Client: A phenylalanine in a helix of my target, the NIPSNAP family protein from Acinetobacter, is modelled against every CDR loop of my nanobody.

The target is: MIYQLRIYTLKSKEAAQTYLKIWEKHVESLSKFNIKTHAVYLDQATECQVIALVSYEDRSDPNEVTKQYMNSSEFHKDMKGFDFSNFINVEEKILIESSFKLSN

The starting nanobody is: QVQLVESGGGLVRTGGSLRLSCAASGSDLSFLIFKWYRQAPGLQREWIATIAPDGRTDYASSVEGRFTGSRENEETVYLYLNNLEPEDTAVYYCEVLDFAEAAFYWGQGTQVTVSS

The two are predicted to dock like this:
Amino acid sequence: MIYQLRIYTLKSKEAAQTYLKIWEKHVESLSKFNIKTHAVYLDQATECQVIALVSYEDRSDPNEVTKQYMNSSEFHKDMKGFDFSNFINVEEKILIESSFKLSN
Amino acid sequence: QVQLVESGGGLVRTGGSLRLSCAASGSDLSFLIFKWYRQAPGLQREWIATIAPDGRTDYASSVEGRFTGSRENEETVYLYLNNLEPEDTAVYYCEVLDFAEAAFYWGQGTQVTVSS
């Protein structure tokens, strides 16, 4: 799995809450493109950042798969009515998975 | 990767108008969010307008009603500057947020100078 952290900075707490709710739809729609969602958070300090941990299949190109998803009807339905001018910034980090096992 | 070319700056008298343009080029230009900023001498860079992928616009209160953003297509936007005042003198920058790649790019800026 290729893991990616995505950080979306929104112009207001209200915009961030709306986008966080949209991520409930994204979890299912992303899975149709073999993108797995592991966690979605709202940052506590500002409440203006939505933070998502996703993964892609090995040997895939995350940028190319994400563009295919964003051109899909599934993405457009999820984002229907959301004003993209709410996005101040989008950041990402491709992650190397650790070899140790997490304890329960 | 996205490359940006701004144009349309220049010298204009108070009350005049200019049209700035920002053209993006590169591979796969889907879902670009265009933003306009300006920076006057000795001041911090100020956001002035956002043009969403669907053409919706948002403006800073300092320019609302005088400046109008429009989207020609997925790759090109304009900013119409009307009723210009000496306080509008600044370098105007285009920023593009590539939503899919989670990256942003800046143009080199275009100078707008408003004379009295």

What surrounds that phenylalanine?

Consultant: It is target F84, numbering each chain sequentially rather than by an antibody scheme. With target M70, F87 and V90, it forms a hydrophobic surface met by binder F31, I33 and F99. Binder K35 hydrogen-bonds to the target backbone, while binder D28 and D58 form salt bridges with target K67 and K11, respectively. All structures and outcomes here are predictions, and real binding may differ.

Client: What do T50->N and R56->Y do together in CDR2?

Consultant: That mutant ranks far lower than the start, which remains the baseline. Binder T50 originally rests against target S85, and R56 against target D83. The mutant cannot be placed reliably, so its contacts are unknown, and neither mutation can be blamed alone.

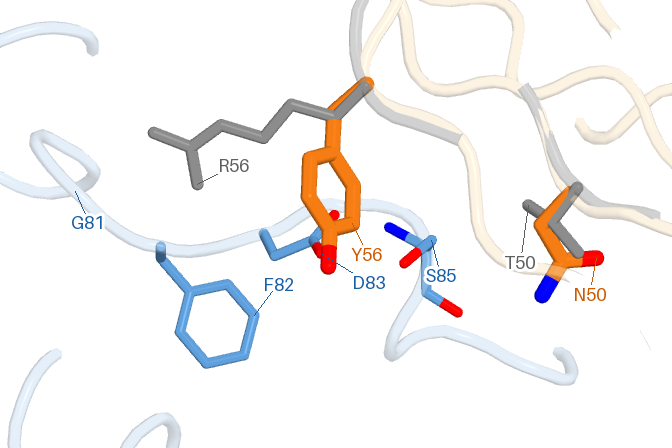
T50->N and R56->Y laid onto the earlier pose near target D83 and S85, with old side chains gray, new ones orange and target residues blue. Each close-up shows one of several predicted models, with close polar atoms joined by dashes; a bond that most other predictions lack is treated as absent in the text.

Client: And A102->I in CDR3?

Consultant: It ranks lower. Isoleucine keeps alanine's contacts with target V90, E91 and E92 and reaches R6, but hydrogen bonds from binder F99 to target R6 and binder K35 to target I88 disappear. The extra bulk may displace the loop.

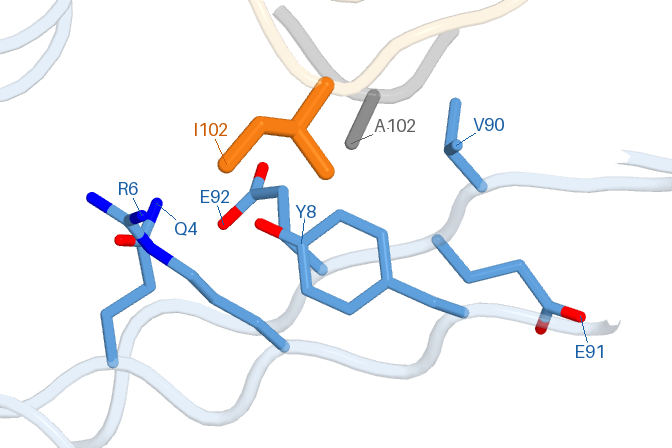
A102->I beside target R6, V90, E91 and E92.

Client: What about I33->S in CDR1?

Consultant: The calculation strongly disfavors it. Isoleucine lies against target F84 and F87, whereas the serine mutant has no dependable placement. A small polar group probably covers those rings poorly.

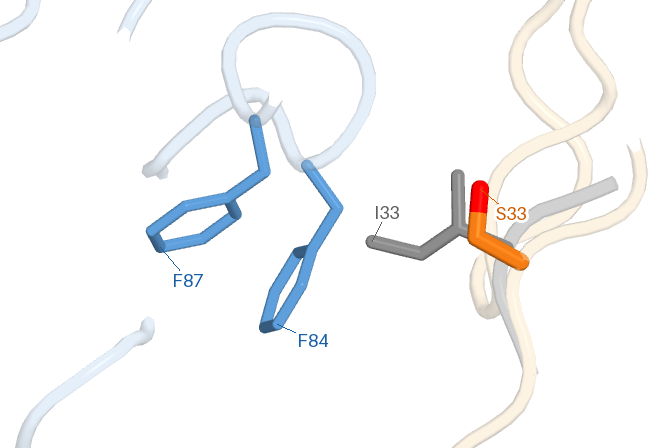
I33->S with target F84 and F87.

Client: How does P53->F in CDR2 fare with A100->I in CDR3?

Consultant: The pair ranks higher and becomes the baseline. Phenylalanine, like proline, contacts target F84. Isoleucine keeps target K67 and reaches N63, though alanine's contact with M70 and backbone bond to R6 are absent here. Larger hydrophobic groups may fill these spots better, but the credit cannot be divided.

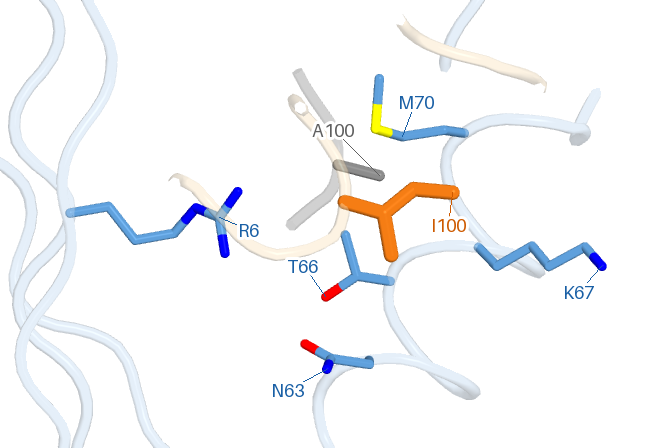
A100->I among target R6, N63, T66, K67 and M70.

Client: What happens with L97->S in CDR3?

Consultant: It ranks lower. Serine trades leucine's packing against target N89 for a hydrogen bond to the backbone of I88. That bond apparently does not repay the lost nonpolar surface.

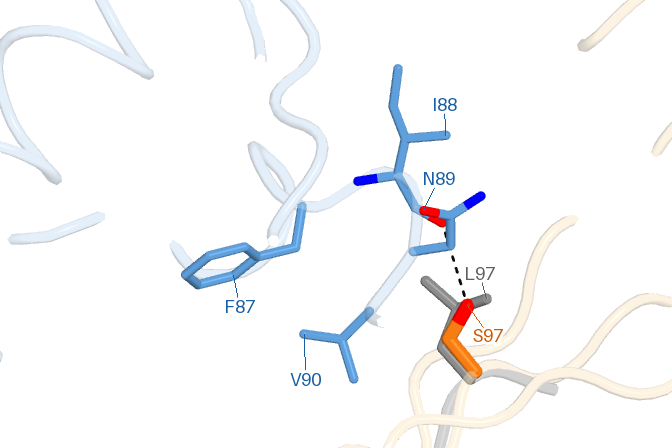
L97->S near target I88 and N89.

Client: And L97->I?

Consultant: The ranking is about level, so leucine stays. Contact shifts from target N89 to V90, suggesting that either branched hydrophobic side chain suits this strand.

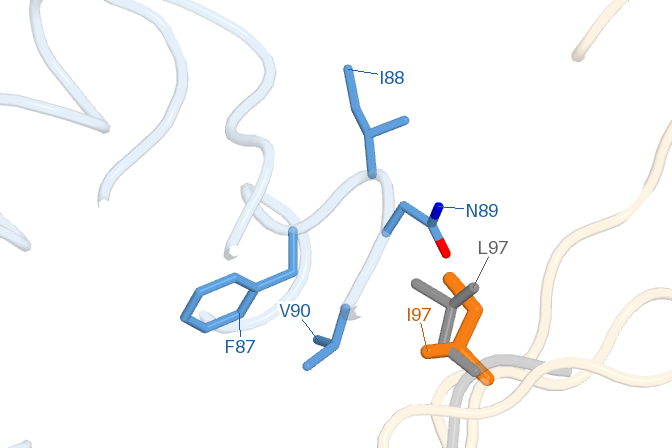
L97->I near target N89 and V90.

Client: What does A103->R in CDR3 do?

Consultant: It is favored by the calculation and joins the baseline. Alanine only grazes target V90, and arginine has no lasting target partner, so any benefit seems indirect. Binder L97 gains target V90 and binder I100 gains target M70, while binder I33 loses target F87.

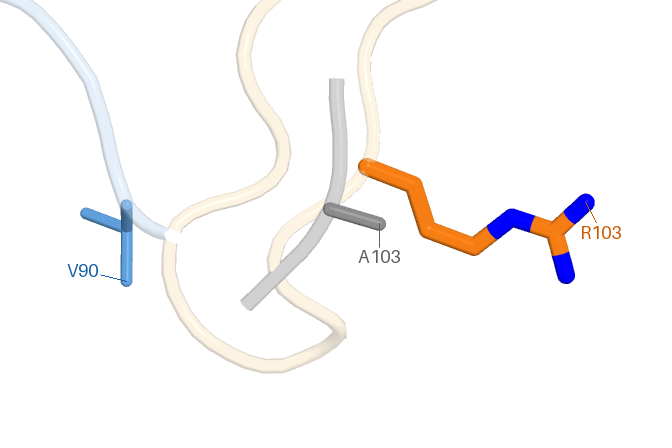
A103->R with target V90.

Client: How about F53->H?

Consultant: That ranks far lower. Histidine still touches target F84, but binder D54 loses that ring, and binder K35 loses its bond to target I88. A smaller, more polar ring may be a poorer partner for F84.

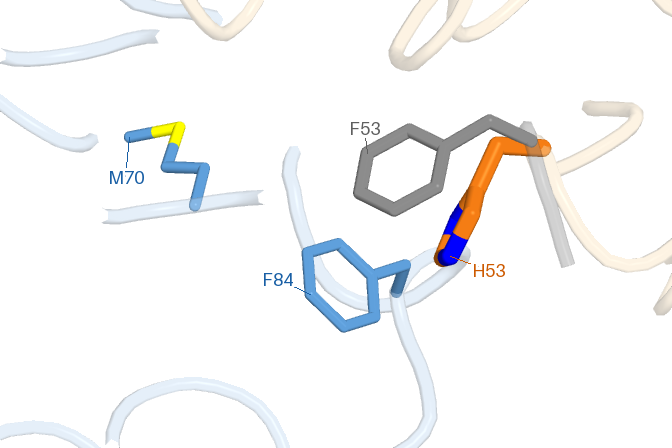
F53->H beside target M70 and F84.

Client: What of A52->G in CDR2 with I100->L?

Consultant: The calculation disfavors the pair. Alanine sits against target F84 and S85, which glycine scarcely reaches, and leucine loses isoleucine's contact with target N63. Either loss could matter.

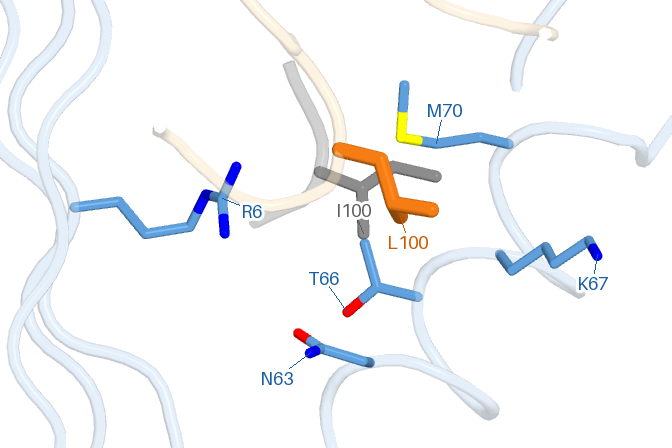
I100->L in the double mutant, near target N63, T66, K67 and M70.

Client: And I100->L alone?

Consultant: It also ranks lower than the baseline. Both residues hold a backbone bond to target R6 and contact K67 and M70, but leucine misses N63 and T66. Isoleucine, branching closer to the backbone, seems to fit this helix better.

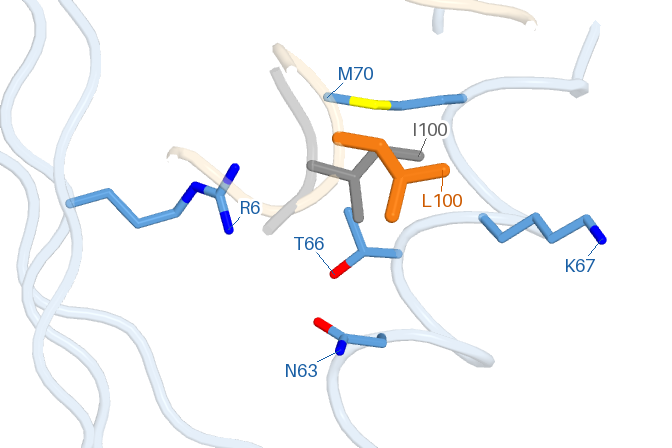
I100->L with target R6, N63, T66, K67 and M70.

Client: What follows from F104->K in CDR3?

Consultant: The ranking is essentially unchanged, and phenylalanine is kept. Both side chains lean on target N89, so an aromatic ring appears unnecessary here. Contacts elsewhere show a mix of gains and losses.

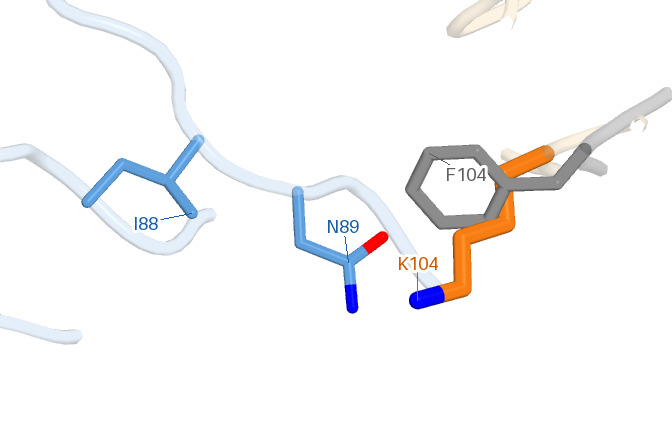
F104->K beside target I88 and N89.

Client: How does I100->S fare?

Consultant: It ranks far lower. Serine retains target M70 and the backbone bond to R6 but gives up N63, T66 and K67. Binder E101 gains a salt bridge to target K67, which apparently cannot replace the hydrophobic cover on the helix.

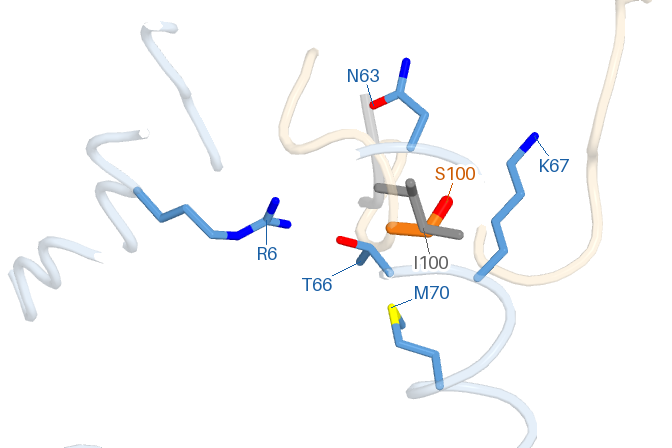
I100->S facing target N63, T66, K67 and M70.

Client: And R56->S?

Consultant: This mutant ranks higher and becomes the baseline. Serine keeps arginine's contact with target D83 and adds hydrogen bonds to the S85 side chain and the backbone of F84 and S85. Binder D54 also bonds to the target F84 backbone, despite nearing the like-charged D83. The short side chain probably lets CDR2 settle closer.

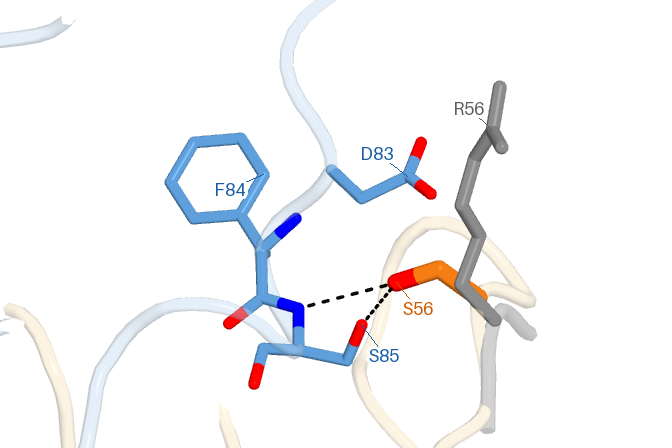
R56->S with target D83, F84 and S85.

Client: What about S56->T?

Consultant: Threonine ranks lower. It hydrogen-bonds to target D83 and keeps the S85 backbone bond, but loses those to the S85 side chain and F84 backbone. Binder D54 loses its bond too. The added methyl may upset a close fit.

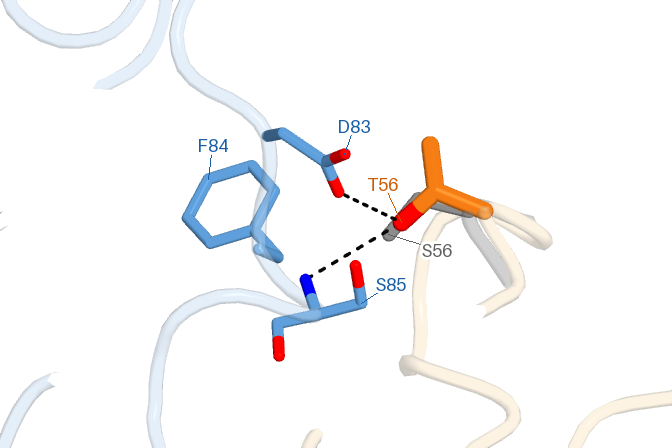
S56->T with target D83, F84 and S85.

Client: How does D28->Y in CDR1 do with T50->F?

Consultant: The combination is strongly disfavored. Tyrosine swaps the salt bridge with target K67 for packing against N63 and K67 and a hydrogen bond to E64. Phenylalanine keeps target S85 and adds F87, but binder D54 and S56 lose their bonds to the target F84 backbone. Lost charge pairing, crowding of CDR2, or both could be responsible.

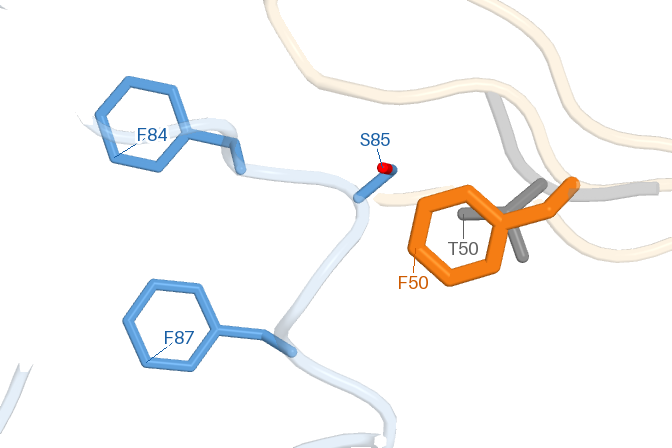
T50->F near target F84, S85 and F87.

Client: And F53->M with A102->G?

Consultant: Together they rank lower. Methionine still meets target F84, though without a ring, while glycine loses target E91 and E92 and only brushes V90. Their separate effects are unresolved.

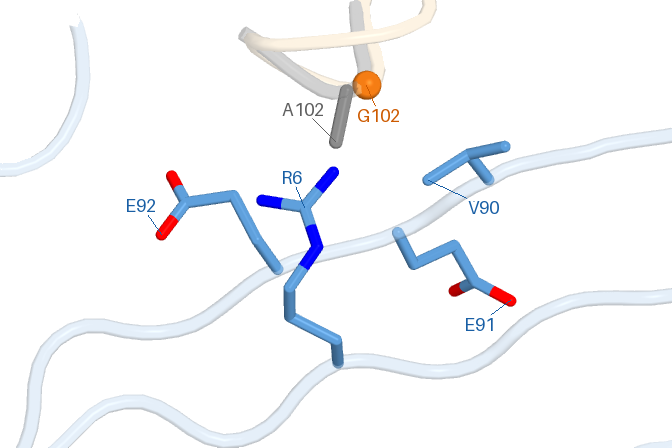
A102->G beside target V90, E91 and E92.

Client: Which design ranks highest overall?

Consultant: The one carrying P53->F, R56->S, A100->I and A103->R. It ranks far higher than the start, with a confidently predicted interface.

Its sequence is: QVQLVESGGGLVRTGGSLRLSCAASGSDLSFLIFKWYRQAPGLQREWIATIAFDGSTDYASSVEGRFTGSRENEETVYLYLNNLEPEDTAVYYCEVLDFIEARFYWGQGTQVTVSS

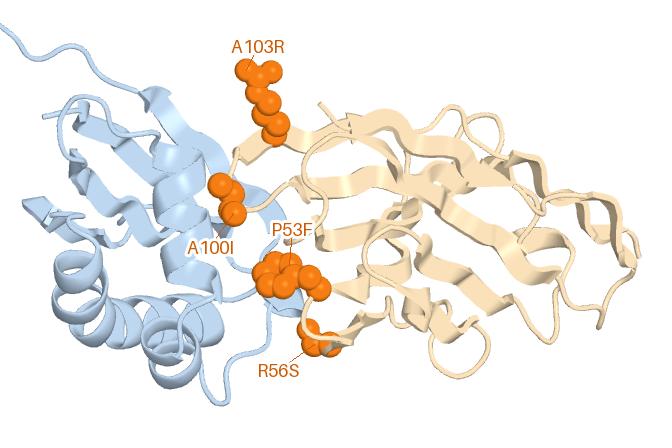
The whole final complex, with the target pale blue, the binder pale orange and side chains that differ from the start as orange spheres.

Client: So what does this target want from a binder?

Consultant: The predictions favor hydrophobic cover bordered by close hydrogen bonds. Around target F84, they prefer binder isoleucine at 33, phenylalanine at 53 and a small serine at 56 to reach the target backbone. In CDR3, they favor isoleucine at 100 along the target helix from N63 to M70, leucine or isoleucine at 97, and alanine at 102 against the strand. Arginine at 103 is favored without a clear contact explanation. Binder F31, K35, D58 and F99 also carry the modelled interface, though no mutant tests them.

The calculation disfavors serine at 33, 97 or 100, histidine at 53, isoleucine at 102, and even the conservative I100->L and S56->T. Glycine at 52 or 102 and replacement of binder D28 or T50 also look unfavorable, but that evidence comes only from paired mutations.